# Editing a minibinder against 8-oxo-dGTP diphosphatase

The target is 8-oxo-dGTP diphosphatase from Caldimicrobium.

Target sequence: MKKWTVVAGLIEKDGRILLVKRPKEKIDGGKWEFPGGKVEPGESLFSALKRELKEELGIEVLSAKPYLSTHGKAKDIEFELHLFRVESFLGEPKPLEAESSSFFTLDEALSLPLCEADEKLLKMLR

Starting binder: LSKEQIERIILTLERLISEATAQIVENEMIIEDPNVSESQKKYAKLMKGFYQDQKAFYKRQKDKAKAQ

Predicted starting complex, target first:
Amino acid sequence: MKKWTVVAGLIEKDGRILLVKRPKEKIDGGKWEFPGGKVEPGESLFSALKRELKEELGIEVLSAKPYLSTHGKAKDIEFELHLFRVESFLGEPKPLEAESSSFFTLDEALSLPLCEADEKLLKMLR
Amino acid sequence: LSKEQIERIILTLERLISEATAQIVENEMIIEDPNVSESQKKYAKLMKGFYQDQKAFYKRQKDKAKAQ
């Protein structure tokens, strides 16, 4: 069983939460998740968050803080998912890697086909 | 950018550095506490590292602003 540390950003706009849809060809393809990714060797959680959100959304994170975390499994991977509240950033989010992205109310988000760990995090926001 | 805008940026970065420093100290206290679980210490070490890097980022941004 592989073990990963994963970071994700909670990005809010007008009471709505940004989620991204996984490409159909990947594990859990077509499911929605918080934007983020795997922490690389030697990388801090802040550096990973900045890098992943730049790569995935094209934004420059200026400040963020720890918020929630959960444990997850997908295929043969066990991971810890750390959700950070993104307090400020430069640029406009675009789905540069995901199939699509959109801002959802919490109720809308909970009606989506969600990755299991991301569903747990969304339920904690209730 | 005006001198006044640069000064506001520097003051904001100094506040963010101070906040990150407080969080580094808070997490170090958890790490050093003999009464906390290994799980809590592991999380605190991760958060300390998060804030250490964030603080370093703000210091670099502050140095850039002062060089303007």
């Amino acid at each position: 069983m592989k073990k990963w540390t994963v970071v994700a950003g909670l990005i809010e706009k007008d009471g709505r939460i940004l989620l991204v849809k996984r490409p159909k060809e990947k594990i859990d393809g077509g499911k929605w998740e918080f934007p983020g990714g795997k922490v690389e060797p030697g990388e801090s959680l802040f550096s990973a968050l900045k890098r992943e959100l730049k790569e995935e959304l094209g934004i420059e994170v200026l400040s963020a803080k720890p918020y929630l975390s959960t444990h997850g499994k997908a295929k043969d991977i066990e991971f810890e998912l750390h959700l950070f509240r993104v307090e400020s950033f430069l640029g406009e989010p675009k789905p540069l890697e995901a199939e699509s992205s959109s801002f959802f109310t919490l109720d809308e988000a909970l009606s989506l086909p969600l990755c299991e760990a991301d569903e747990k995090l969304l339920k904690m926001l209730r | 950018l005006s001198k006044e805008q640069i000064e506001r940026i520097i003051l904001t970065l100094e506040r963010l550095i101070s906040e990150a420093t407080a969080q580094i100290v808070e997490n170090e206290m958890i790490i050093e506490d003999p009464n906390v679980s290994e799980s809590q210490k592991k999380y605190a070490k991760l958060m300390k590292g998060f804030y250490q890097d964030q603080k370093a980022f703000y210091k670099r941004q502050k140095d850039k602003a002062k060089a303007q």

Every structure and binding outcome here is computed rather than measured.

## Round 1

Would the Gly49His/Phe57Ile variant be a stronger or weaker candidate than the starting binder?

Prediction: Much weaker, so the starting design remains the incumbent.

On the binder's second helix, Gly49 grazes target Ser44, while Phe57 rests against target Phe46 and Leu62. The variant has no reliable pose. Histidine may crowd a tight spot, or isoleucine may sacrifice aromatic packing.

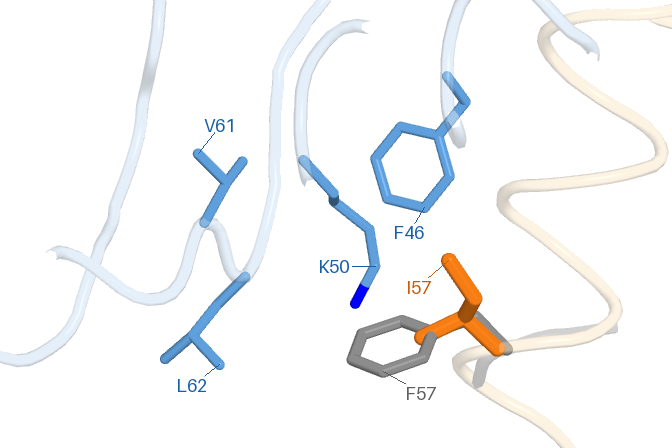
Phe57Ile overlaid on the incumbent's pose, with the old side chain gray, the new one orange, and target Phe46, Lys50, Val61 and Leu62 blue. Each close-up shows one of several predicted models, with close polar atoms joined by dashes; the discussion ignores those that don't recur across predictions.

## Round 2

What does Gln54Glu do to the binder's affinity?

Prediction: Raises it greatly, making this the incumbent.

Both side chains lie against target Phe46 and hydrogen-bond to the backbone of target Ala64. The edit adds negative charge to the second helix while preserving shape, but the unchanged contacts do not explain the gain.

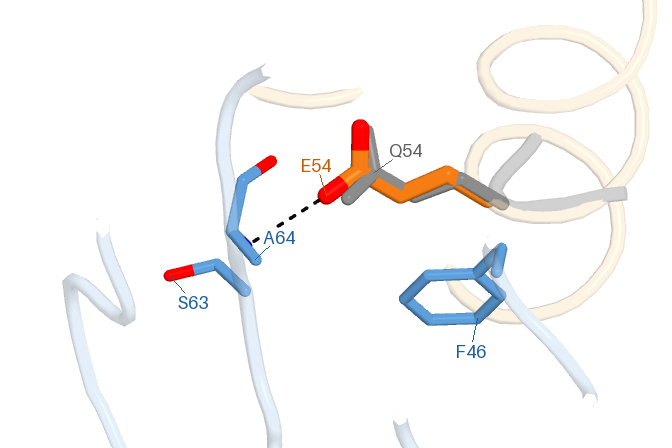
Gln54Glu beside target Phe46, Ser63 and Ala64.

## Round 3

Does Glu54Tyr strengthen or weaken the complex?

Prediction: Weakens it sharply, so Glu54 stays.

Glutamate meets target Phe46 and Ala64, whereas the tyrosine variant cannot be placed with confidence. Perhaps a bulky ring fits poorly among its present neighbors.

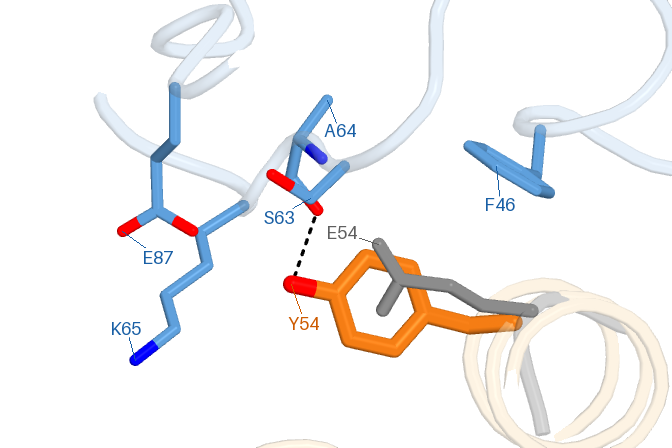
Glu54Tyr with target Phe46, Ser63, Ala64 and Lys65.

## Round 4

Is the binder worse than the incumbent after Asp53Glu/Glu54Gln?

Prediction: Yes, it binds worse, and both edits are dropped.

Binder Asp53 hydrogen-bonds to target Ser44 and Ser47. The longer glutamate still touches target Ser44 and Phe46 but loses those bonds. Gln54 keeps its position's contacts yet undoes round 2, so either edit could be responsible. Binder Tyr58 also trades contact with target Ser63 for a hydrogen bond to target Leu62's backbone.

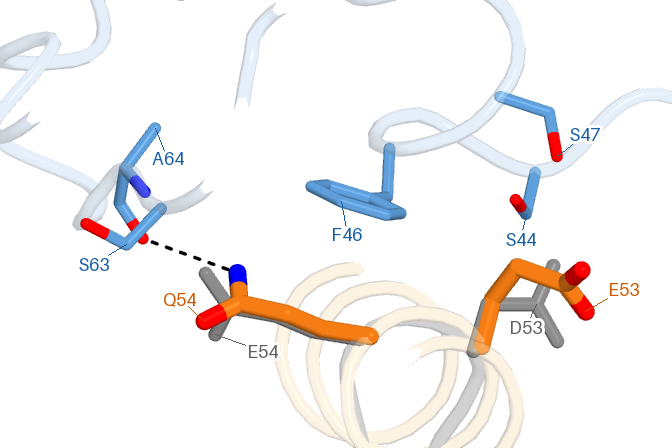
Asp53Glu/Glu54Gln with target Ser44, Phe46, Ser47 and Ala64.

## Round 5

Is Leu16Phe/Phe50Asn/Tyr58Ala better, worse or the same for binding?

Prediction: Far worse, and the incumbent stands.

Binder Phe50 nestles among target Leu45, Phe46, Ala64, Pro66 and Phe84. Binder Tyr58 touches target Ser63, while Leu16, on the first helix, makes no lasting contact. No convincing pose remains. Putting polar asparagine in a hydrophobic patch is the likeliest cause, though it is not tested alone.

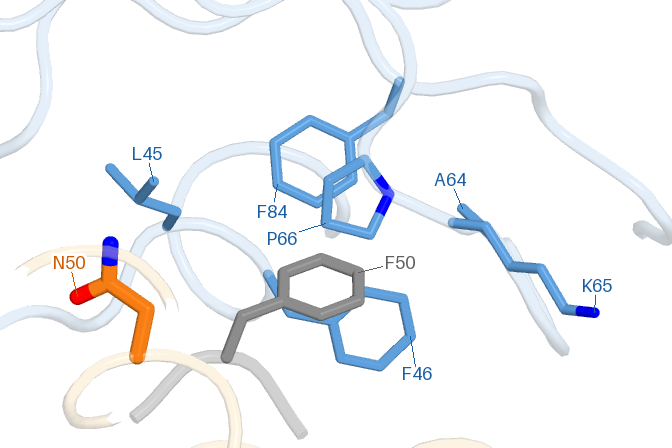
Phe50Asn among target Leu45, Phe46, Pro66 and Phe84.

## Round 6

What does Gly49Ser do to the strength of the complex?

Prediction: Weakens it greatly, so glycine stays.

Either residue only brushes target Ser44. Elsewhere, binder Phe57 loses contact with target Lys50, and binder Arg60 comes near that lysine's like charge. Together with round 1, this suggests that a side chain at position 49 disturbs how the helix sits.

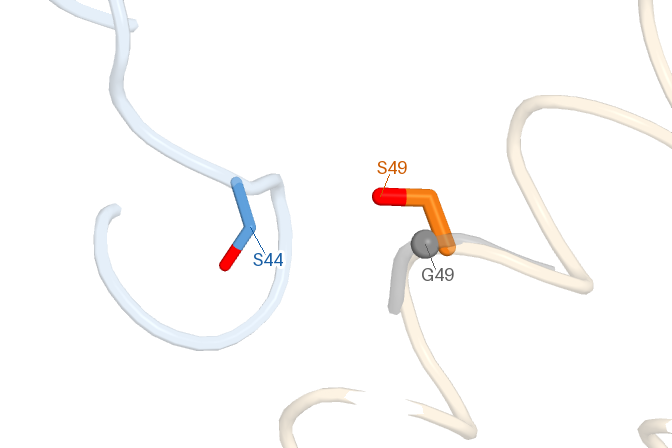
Gly49Ser beside target Ser44.

## Round 7

Would Glu54Phe make a stronger or weaker candidate?

Prediction: Much weaker, and it is set aside.

Phenylalanine's side chain cannot hydrogen-bond to target Ala64, and the variant finds no dependable pose. Since tyrosine also loses in this design, bulk may matter too.

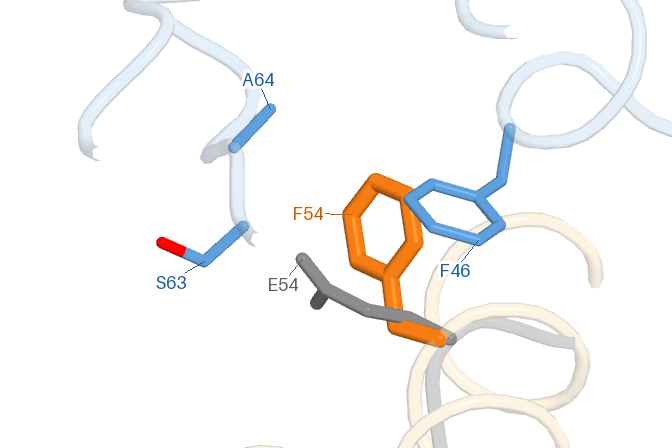
Glu54Phe overlaid on the incumbent's pose, with target Phe46, Ser63 and Ala64.

## Round 8

What does Asp53Val do to affinity?

Prediction: Lowers it steeply, so Asp53 remains.

Valine has no side-chain oxygen to accept hydrogen bonds from target Ser44 and Ser47. The variant's placement is uncertain, but the loss suggests that aspartate is a polar anchor.

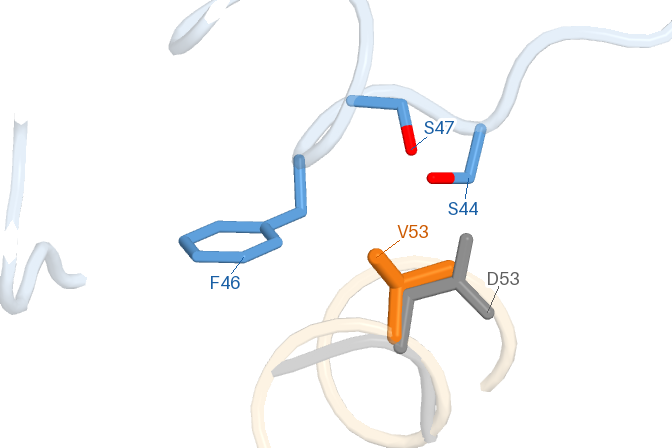
Asp53Val overlaid on the incumbent's pose, with target Ser44, Phe46 and Ser47.

## Round 9

Does Leu46Gln strengthen or weaken the complex?

Prediction: Weakens it, so leucine is kept.

Binder Leu46, on the second helix, lightly touches target Leu45, Glu80 and His82. Glutamine instead hydrogen-bonds to that glutamate. The new bond may not repay the cost of stripping water from polar groups and giving up a nonpolar side chain.

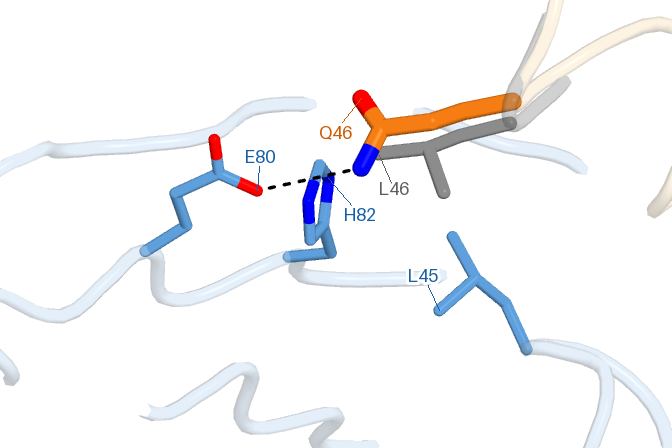
Leu46Gln with target Leu45, Glu80 and His82.

## Round 10

Does Gln61Arg/Lys64Ala leave the binder worse than the incumbent?

Prediction: No, it binds better, and both edits carry forward.

Neither original residue, late in the second helix, holds a steady contact. Arg61 reaches target Leu62, lying against it and hydrogen-bonding to its backbone, while binder Ala64 stays unengaged. Arginine's reach plausibly supplies the gain, despite binder Arg60 nearing the like-charged target Lys50, but the edits are not separated.

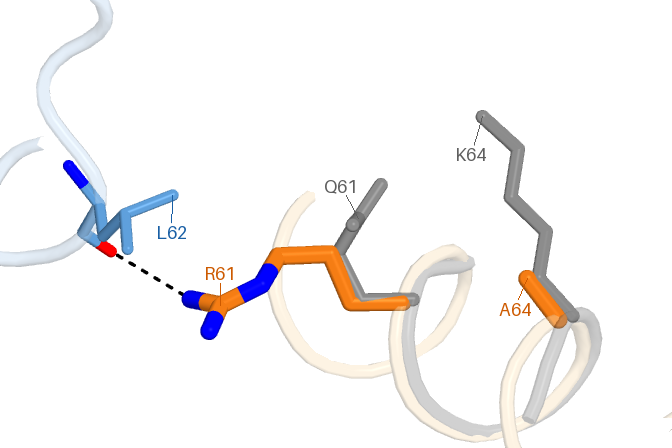
Gln61Arg/Lys64Ala with target Leu62.

## Round 11

Is Met47Phe/Tyr51Trp/Arg61Gln better, worse or the same as the incumbent?

Prediction: Far worse, so none is kept.

Binder Met47 and Tyr51 both touch target Pro66. Their replacements keep that contact, with phenylalanine adding target Leu45 and His82, and tryptophan adding target Lys65. Gln61, however, loses the backbone bond to target Leu62. That loss, crowding by larger rings, or both could outweigh the added contact.

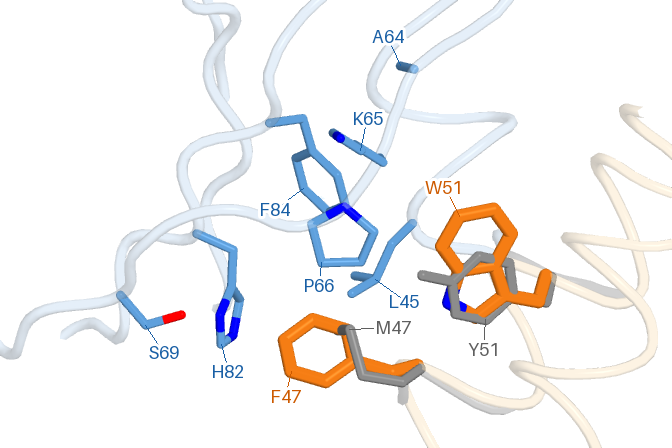
Met47Phe/Tyr51Trp with target Leu45, Lys65, Pro66 and His82.

## Round 12

What does Leu46Phe/Asp53Glu do to the strength of the complex?

Prediction: Weakens it severely, and the incumbent holds.

No trustworthy pose emerges. Glutamate may again miss target Ser44 and Ser47, and phenylalanine may be too large where leucine skims target Leu45 and His82.

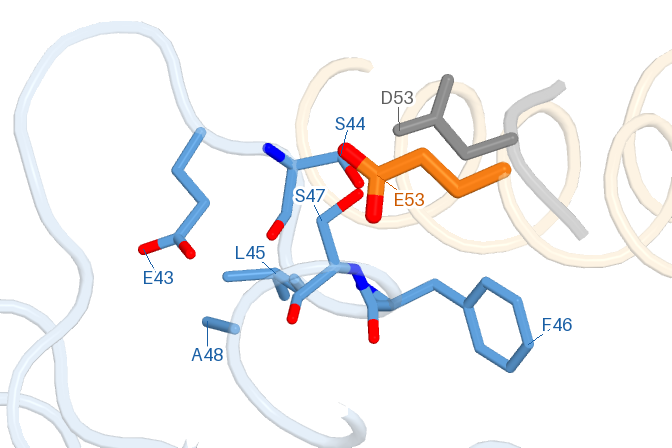
Asp53Glu overlaid on the incumbent's pose, with target Ser44, Phe46 and Ser47.

## Round 13

Would Ile30Ala/Lys42His be a stronger or weaker candidate?

Prediction: Stronger, it seems, and it becomes the incumbent.

Binder Lys42 has no stable target partner, but His42 sits against target Glu80 and hydrogen-bonds to it. This may usefully extend the second helix's grip. Position 30, on the first helix, makes no steady contact either way, though an indirect contribution remains possible.

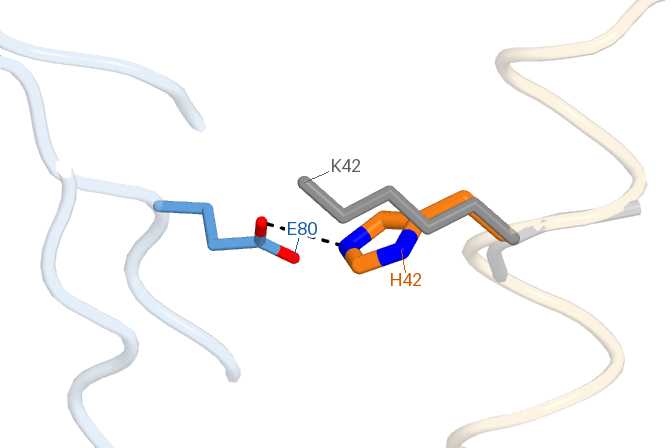
Lys42His beside target Glu80.

## Round 14

What does Glu54Tyr do to this incumbent's affinity?

Prediction: Lowers it greatly, so glutamate stays.

Tyrosine keeps the contact with target Phe46 and the backbone bond to target Ala64, and adds packing against target Ser63 and Ala64. Meanwhile, binder Phe50 loses touch with that alanine, and binder Tyr58 gains a bond to target Leu62's backbone. The ring may fit only by displacing its neighbors.

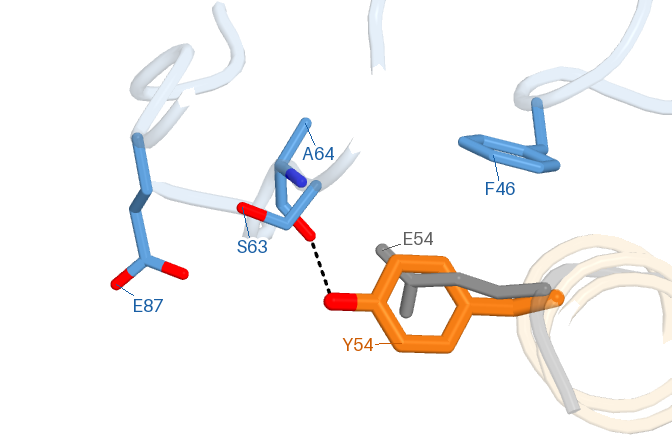
Glu54Tyr with target Phe46, Ser63, Ala64 and Glu87.

## Round 15

Does Val25Ala/Glu54Tyr/Tyr58Leu strengthen or weaken the complex?

Prediction: Strengthens it, and all three edits carry forward.

Tyr54 retains glutamate's contacts with target Phe46 and Ala64 and takes over target Ser63 from binder Tyr58, whose replacement merely grazes target Leu62. Position 25, on the first helix, remains without steady contact. Binder Glu19 loses a salt bridge to target Lys65, while binder Arg60 is no longer close to target Lys50.

Shrinking residue 58, one helical turn away, may make room for Tyr54, although Val25Ala could also contribute. An edit that loses alone can belong to a winning combination.

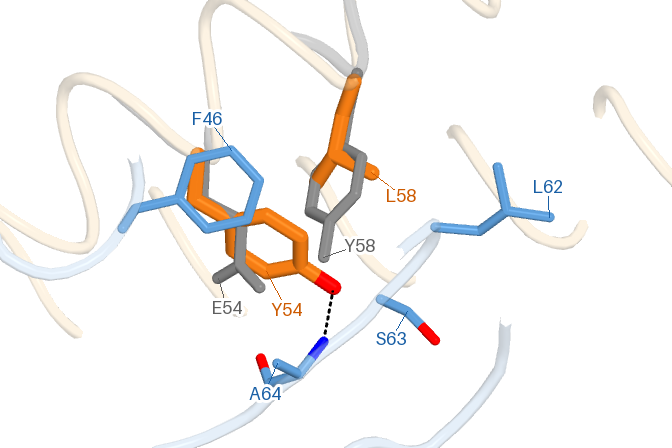
Glu54Tyr/Tyr58Leu with target Phe46, Leu62, Ser63 and Ala64.

## Round 16

Is the binder worse than the incumbent after Phe50Ile/Asp53Gly/Arg61Val?

Prediction: Yes, far worse, and the edits are discarded.

The variant gives up the ring in the target's hydrophobic patch, the carboxylate bonded to target Ser44 and Ser47, and the arginine reaching target Leu62. It cannot be placed reliably, and any of these losses could be responsible.

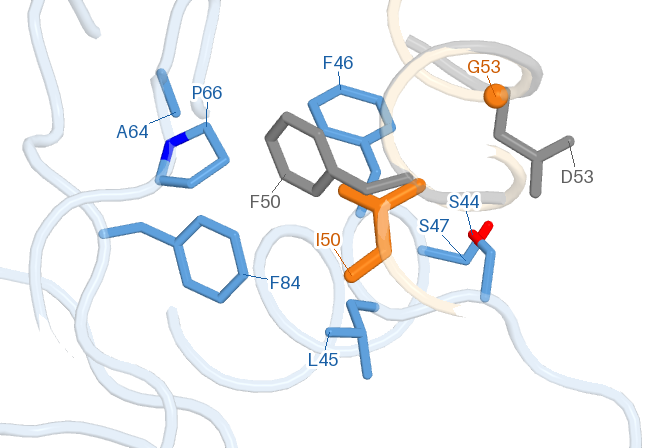
Phe50Ile/Asp53Gly overlaid on the incumbent's pose, with target Ser44, Phe46, Ser47, Pro66 and Phe84.

## What does this target want?

The best design comes from round 15 and is predicted to bind far better than the start. It carries Val25Ala/Ile30Ala/Lys42His/Gln54Tyr/Tyr58Leu/Gln61Arg/Lys64Ala.

Final binder: LSKEQIERIILTLERLISEATAQIAENEMAIEDPNVSESQKHYAKLMKGFYQDYKAFLKRRKDAAKAQ

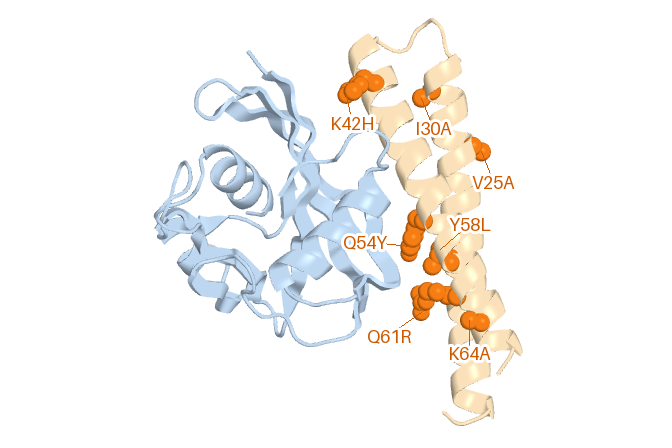
The final complex, with the target pale blue, the binder pale orange and side chains differing from the start as orange spheres.

The predictions favor an interface carried by the binder's second helix. At its center, aromatic Phe50 covers the patch around target Leu45, Phe46, Pro66 and Phe84, supported by binder Tyr43, Leu46, Met47, Tyr51 and Phe57. Around that core they favor hydrogen bonds: short, acidic Asp53 to target Ser44 and Ser47, and probably His42 to target Glu80 and Arg61 to target Leu62's backbone. Binder position 54 bonds to target Ala64's backbone, favoring glutamate alongside Tyr58, or tyrosine when accompanied by Leu58 and Ala25.

On the binder, the predictions argue against enlarging Gly49, replacing Asp53, putting glutamine at 46, or adding a ring at 54 on its own. Removing the rings at 50 and 57 also looks costly, though that evidence comes only from combined edits.